Student: What is the target, and how does the starting design sit on it?

Target, an acyl carrier protein from Acidobacteriota: MLSMDQFKNIVADQLGIDPKRIQPDSHMMNDLGADSLAMVNIIAEVESQLDVEFDDLDFDEVQTVSDAYQKMIEEIS

Starting binder: SDAKLLRAFRVLYRMMRRVRLPADEPRARRLAGLAERLLDHAEERGTLFSREEIEELRRDSRDVRRAAPRDLGVAFRRLARHVERYIRRAERR

Here is the predicted structure of the unmutated complex.
Amino acid sequence: MLSMDQFKNIVADQLGIDPKRIQPDSHMMNDLGADSLAMVNIIAEVESQLDVEFDDLDFDEVQTVSDAYQKMIEEIS
Amino acid sequence: SDAKLLRAFRVLYRMMRRVRLPADEPRARRLAGLAERLLDHAEERGTLFSREEIEELRRDSRDVRRAAPRDLGVAFRRLARHVERYIRRAERR
Repeated sequence: MLSMDQFKNIVADQLGIDPKRIQPDSHMMNDLGADSLAMVNIIAEVESQLDVEFDDLDFDEVQTVSDAYQKMIEEIS
Repeated sequence: SDAKLLRAFRVLYRMMRRVRLPADEPRARRLAGLAERLLDHAEERGTLFSREEIEELRRDSRDVRRAAPRDLGVAFRRLARHVERYIRRAERR
């Protein structure tokens, strides 16, 4: 199970920012600076911490933290 | 660590497998660029992939970036095949 707080901590660690800056409506790229490399590292870290492999990795249309989180929750089931 | 970097390459490979060409041409080119950035980390560490493997993947990535649209599919699939091969070799070590 992935909590929003766990996801925020992973995002913060990968981006080198304070997790308190991360809100569900924060834009991954525009507000937090997460580019494609950061997104791959975030995915890899989530997979590592939960010991899972995601089947659908189409994150191209992810805009907000909530979008990314929901996509990951859907993949974990 | 090498395990973390290897997992990032595995994520990259799974993203590459979902690219549909010719429709996804911009995504194919973006993933080749991403491969180059991951290769920077692999080269810095020096332990995950051999210098020869890194050089081959860099050549493959450049070929994707430079490919004319009609050549993109062949170049992209070659990059993906080599990425998969080198992931598998690293897993066996």

Tutor: Every structure and binding outcome here is computed rather than measured. The binder's first helix lays Val11 and Met15 against the target's hydrophobic patch of Val40, Ile43, Ala44 and Leu57. Its second helix covers target Leu37 with Leu34 and Leu38. Around them, binder arginines pair with the target's acidic side chains. This design is our first template, the running best against which a change is judged.

Student: Does L34A improve recognition of the target?

Tutor: Yes, predicted recognition improves, and this becomes the template. Ala34 keeps the leucine's packing on target Ser36 and Leu37 but gives up Val40, which binder Leu12 now meets. The smaller side chain may let the helices settle closer.

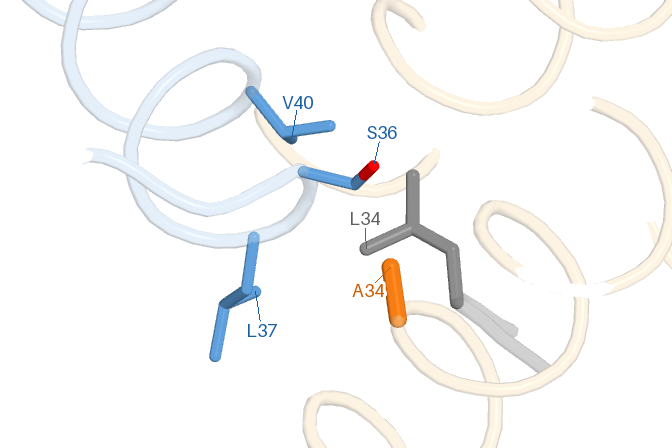
L34A beside target Ser36, Leu37 and Val40, with the old side chain gray, the new one orange and target residues blue. Only one of the repeated predictions is pictured each time, with dashes for its possible hydrogen bonds; the text counts only contacts that most of the models share.

Student: R10K would impair recognition. True?

Tutor: Not true; predicted recognition stays steady, and the template stands. Lysine keeps the salt bridge to target Glu53, so either positive side chain seems to serve.

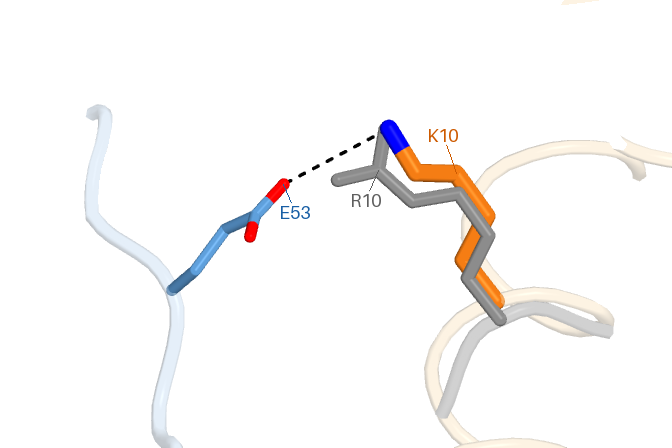
R10K with target Glu53.

Student: Is R7Y likely to harm binding?

Tutor: Yes, it is predicted to be very harmful. Arg7 lies along target Ala44, Glu47 and Ser48, forming a salt bridge with Glu47. Tyrosine loses Ser48 and offers Glu47 a neutral hydrogen bond, probably a poor substitute for a charge pair.

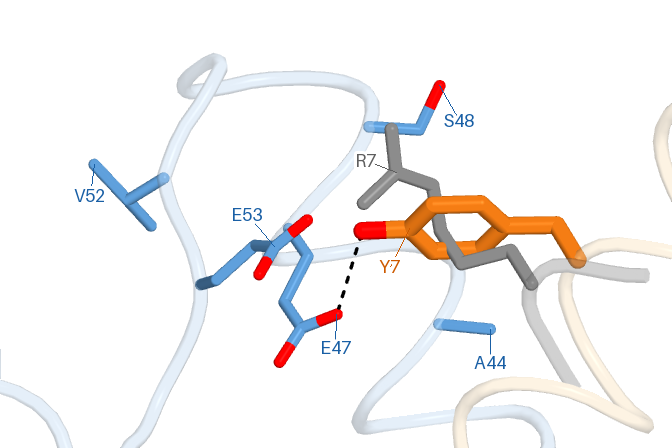
R7Y with target Ala44, Glu47, Ser48, Val52 and Glu53.

Student: Does K4R make a better or a worse binder?

Tutor: Neither; it is predicted to be comparable and is not kept. Both side chains only graze target Glu45.

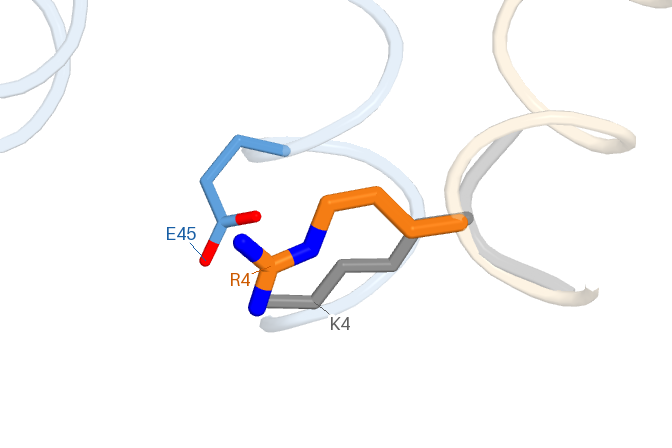
K4R near target Glu45.

Student: Is R18P likely to make the binder stickier?

Tutor: No, predicted binding is unchanged, so Arg18 stays. Proline gives up the salt bridge to target Asp58 and the other contacts along that loop. Binder Arg14 and Met15 gain packing on target Leu57, which may compensate.

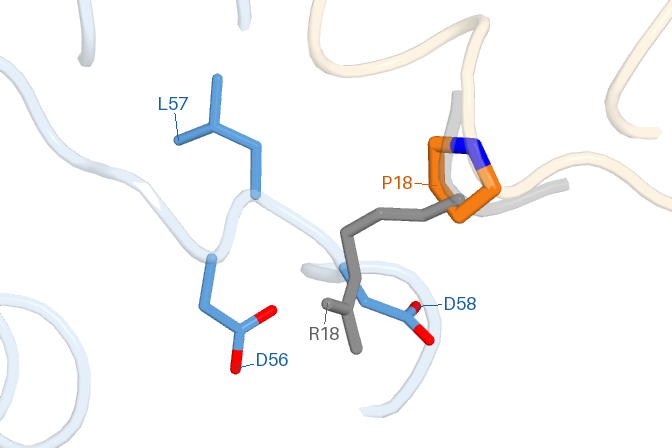
R18P beside target Asp56, Leu57 and Asp58.

Student: Does K4I/A8R improve recognition?

Tutor: Yes, the prediction improves, and both enter the template. Ala8 hardly reached the target, whereas Arg8 hydrogen-bonds to its Asn41 and packs on Asn41 and Ala44. Ile4 merely brushes target Ser48. Arginine's reach is the likelier explanation, though this round cannot separate the two.

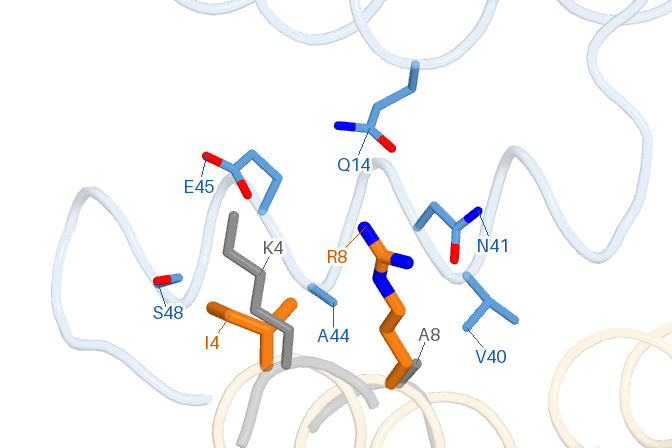
K4I/A8R with target Val40, Asn41, Ala44, Glu45 and Ser48.

Student: Going back with A34L would impair recognition. True?

Tutor: True, predicted recognition is impaired, so Ala34 stays. Leucine regains target Val40, but binder Leu12 loses it, and Arg18 loses its hydrogen bond to the backbone of target Leu57. This mirrors the first round and suggests that bulk here holds the partners apart.

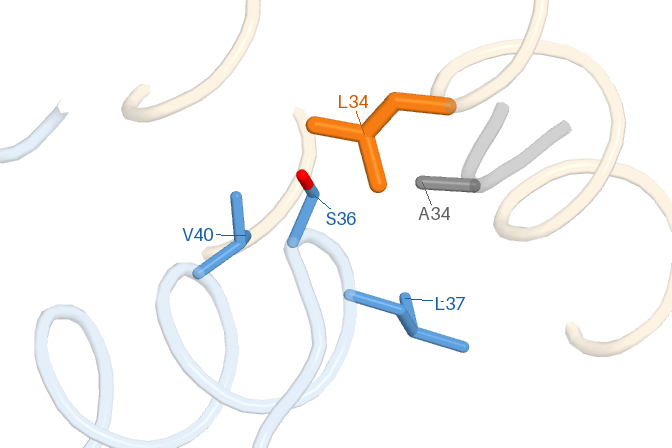
A34L beside target Ser36, Leu37 and Val40.

Student: Is R8L/V11I/R18K/R30Y likely to be harmful?

Tutor: Yes, predicted binding falls sharply. Leu8 cannot hydrogen-bond to target Asn41, and Lys18 keeps only the salt bridge to Asp56. Ile11 extends to target Glu47 and Tyr30 gains hydrogen bonds at Asp35 and Ser36, yet binder Arg7 slips off target Ala44 and Ser48. The added bulk may disturb the fit, but no single change can be blamed.

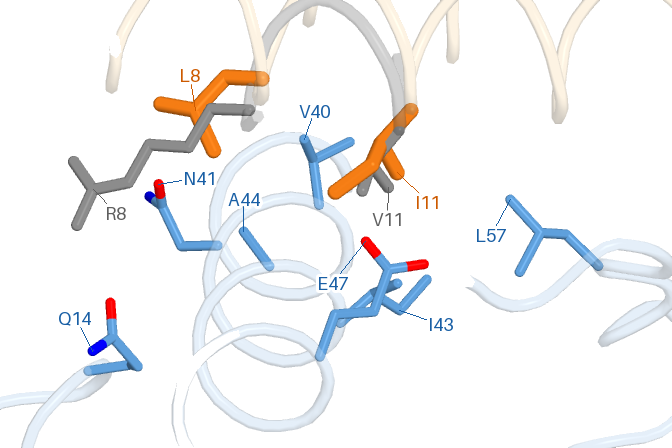
R8L and V11I with target Val40, Asn41, Ile43, Ala44 and Glu47.

Student: Is the binder better or worse with L12A?

Tutor: Neither; the prediction is comparable, and the template keeps Leu12. Alanine still packs on target Val40, so leucine's length seems unnecessary.

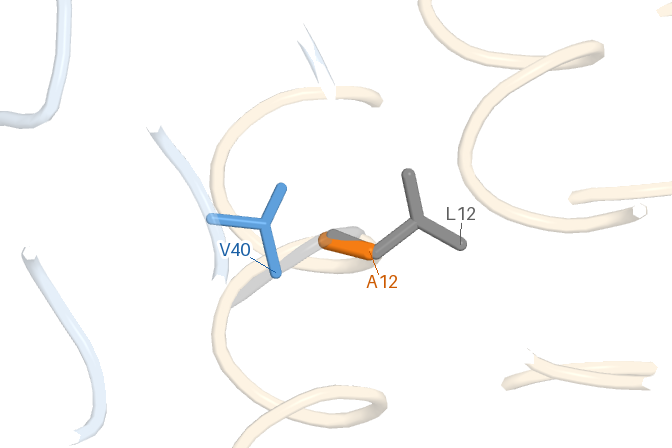
L12A beside target Val40.

Student: Is R7N likely to make it stickier?

Tutor: No, it is predicted to be far less sticky. Short, neutral asparagine just skims target Ala44, losing the Glu47 salt bridge, the Ser48 packing and a hydrogen bond to the Val52 backbone. Together with the tyrosine result, this suggests that position 7 needs both reach and positive charge.

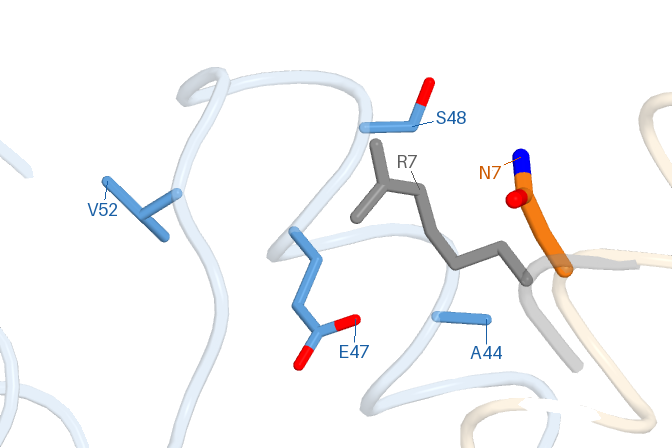
R7N with target Ala44, Glu47, Ser48 and Val52.

Student: Does I4N/R37Q improve recognition?

Tutor: No, predicted recognition is unaffected, and neither is kept. Asn4 makes no lasting contact. Gln37 loses the salt bridge to target Asp35 but still packs on the target's Leu37, so that bridge looks dispensable.

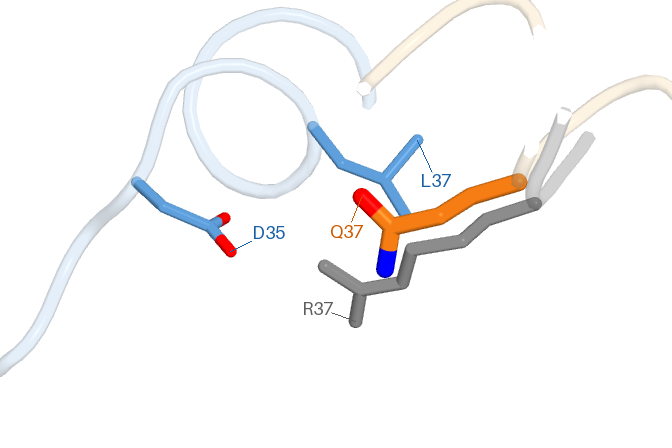
R37Q with target Asp35 and Leu37.

Student: R14V/R18A/R30G/E44A would impair recognition. True?

Tutor: Not true; predicted recognition improves, and all four join the template. Arg14 formed salt bridges with target Glu47 and Glu53; Val14 instead packs on Asp55, Asp56 and Leu57. Ala18 rests on target Asp58, giving up arginine's charge pairs. Gly30 still only grazes target Ser36, and binder position 44 has no steady contact either way. Meanwhile, binder Arg10 gains a salt bridge to target Glu47, and Arg8 one to Glu45. Smaller side chains may fit the target's loop better while other arginines supply the charge, but the credit belongs to the set.

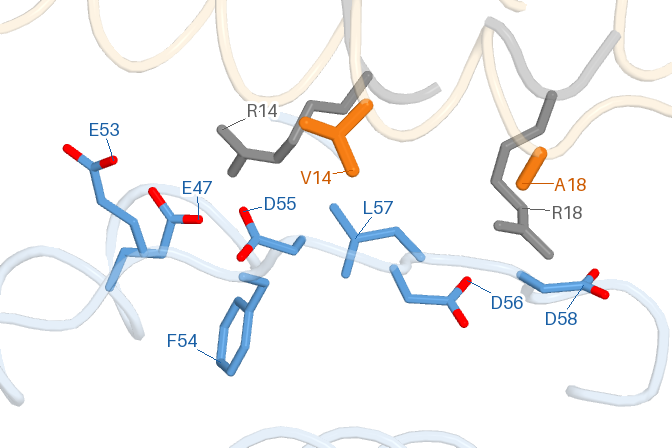
R14V and R18A with target Glu47 and the stretch from Glu53 to Asp58.

Student: Is A18I/R27L/L31Y/A34F likely to harm binding?

Tutor: Yes, the prediction is far worse, with no reliable bound arrangement to inspect. Leu27 cannot keep arginine's salt bridge to target Asp60, and the other changes enlarge side chains facing target Asp58, Ser36 and Leu37. Crowding is plausible, given how leucine fared at position 34, but unproven.

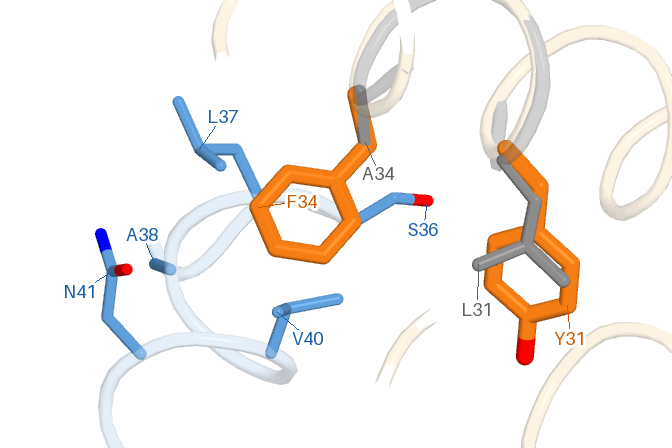
A34F and L31Y, laid onto the template's pose, near target Ser36, Leu37 and Val40.

Student: Does L12Y give a better or a worse binder?

Tutor: A worse one, as modelled. Tyrosine still packs on target Val40, while the salt bridge to target Asp58 passes from binder Arg20 to Arg27. Those contacts don't explain the loss. Since alanine and leucine both suit this spot, the ring may simply be too large.

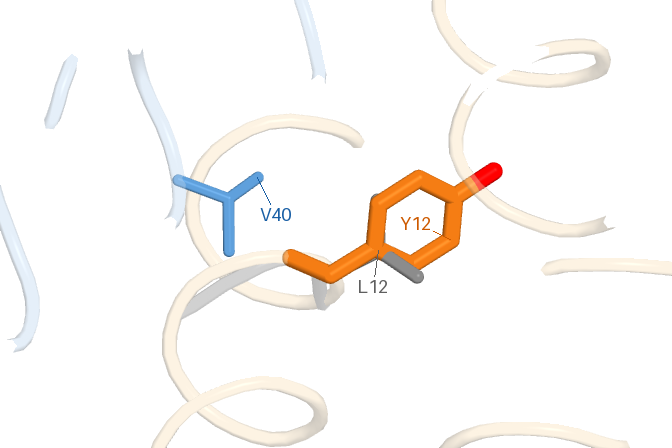
L12Y beside target Val40.

Student: Is R8Y/L12G/R20H/R27H likely to be stickier?

Tutor: No, it is expected to be much less sticky, and its placement is uncertain. It removes the arginines paired with target Glu45, Asp58 and Asp60, and histidine is mostly uncharged. Glycine also leaves no side chain for target Val40 and may loosen the helix. Any of these could contribute.

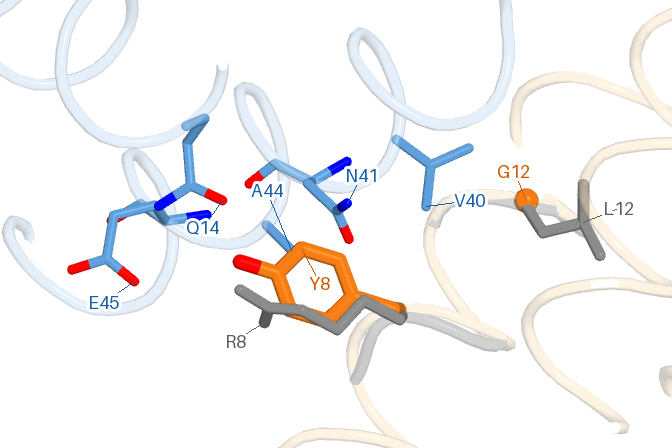
R8Y and L12G, laid onto the template's pose, near target Val40, Asn41, Ala44 and Glu45.

Student: Does R10D/L31E/A34L/L38F improve recognition?

Tutor: No, predicted recognition worsens greatly, and the binder sits differently. Asp10 loses arginine's salt bridges to target Glu47 and Glu53, which would tend to repel it. Glu31 hydrogen-bonds to target Ser36, and Leu34 and Phe38 pack on Ser36 and Leu37, but these contacts in the shifted pose evidently don't compensate.

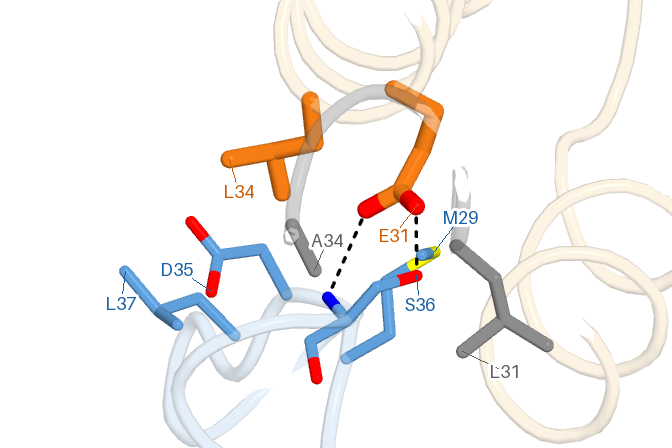
A34L and L31E with target Met29, Asp35, Ser36 and Leu37.

Student: R10P/V14I/R17N/L31D would impair recognition. True?

Tutor: True, the predicted impairment is severe, and no dependable pose emerges. Proline removes Arg10's charge and may distort the first helix. Ile14 adds bulk by the target's loop, Asn17 may not reach the target Asp55 backbone as arginine did, and Asp31 brings negative charge toward an acidic protein. Their separate effects are unknown.

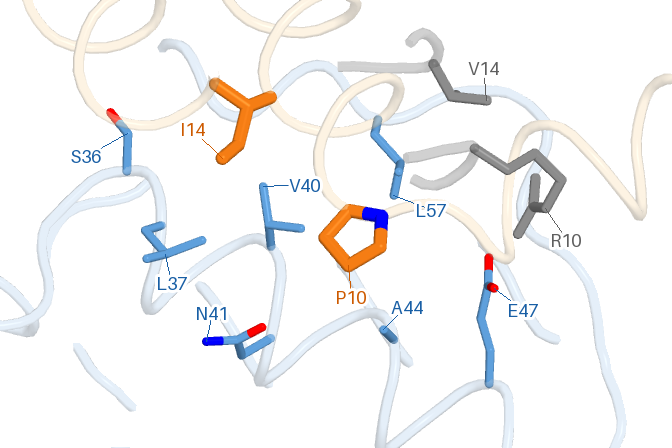
R10P and V14I, laid onto the template's pose, with target Val40, Ala44, Glu47 and Leu57.

Student: Is R10Y/V11T/M15Y/L31H likely to be harmful?

Tutor: Yes, very harmful in the prediction, which cannot place the binder with confidence. Tyr10 lacks the charge for target Glu47 and Glu53. Threonine and tyrosine bring hydroxyl groups where Val11 and Met15 covered target Val40 and Ile43, which may spoil that hydrophobic fit. His31 replaces a leucine that scarcely met the target. Again, the causes can't be separated.

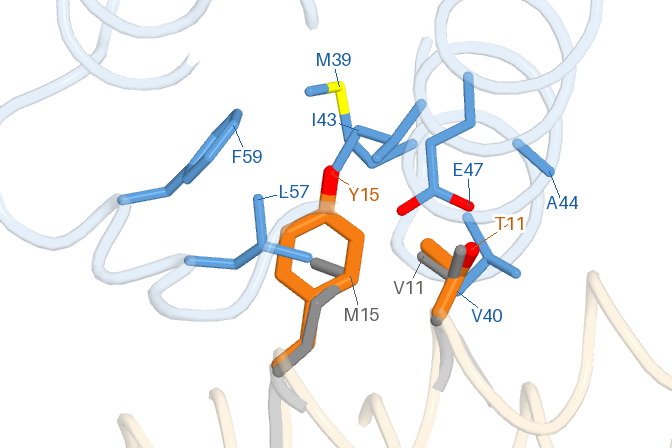
M15Y and V11T, laid onto the template's pose, with target Val40, Ile43, Ala44 and Leu57.

Student: Which design is best overall?

Tutor: The one carrying K4I/A8R/R14V/R18A/R30G/L34A/E44A. It is predicted to bind far better than the start, with a confidently modelled interface.

Final binder: SDAILLRRFRVLYVMMRAVRLPADEPRARGLAGAAERLLDHAEARGTLFSREEIEELRRDSRDVRRAAPRDLGVAFRRLARHVERYIRRAERR

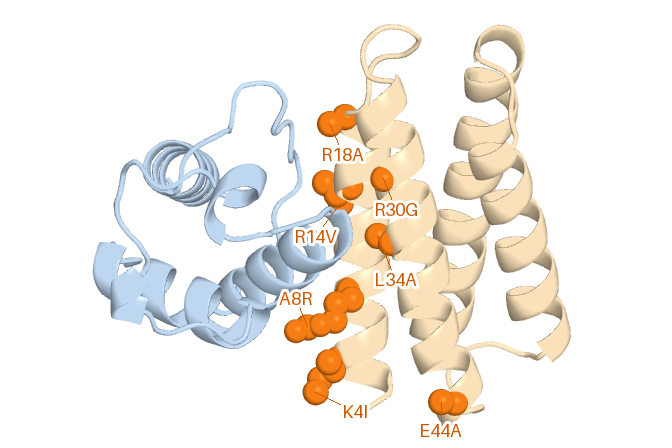
The final complex, with the target pale blue, the binder pale orange and side chains that differ from the start as orange spheres.

Student: So what does this target want from a binder?

Tutor: The predictions favor a compact hydrophobic center ringed by positive charge. Binder Val11 and Met15 cover the target's patch around Val40 and Ile43, with leucine or alanine at position 12. Alanine at 34, alongside Leu38, suits target Leu37.

On the rim, Arg7 at target Glu47 has the clearest support. The predictions also favor Arg8 by target Asn41 and Glu45, and a positive residue at 10 for Glu53; lysine matched arginine there in an early template. Arg20 and Arg27 serve target Asp58 and Asp60, and small residues at 14 and 18 fit the same loop, though these preferences rest on combined changes. Binder positions 4 and 37 appear tolerant.

The predictions discourage tyrosine or asparagine at 7, an aromatic ring at 12 and bulk at 34. Less certainly, they also discourage removing the charge at 10 or putting polar groups into the hydrophobic center.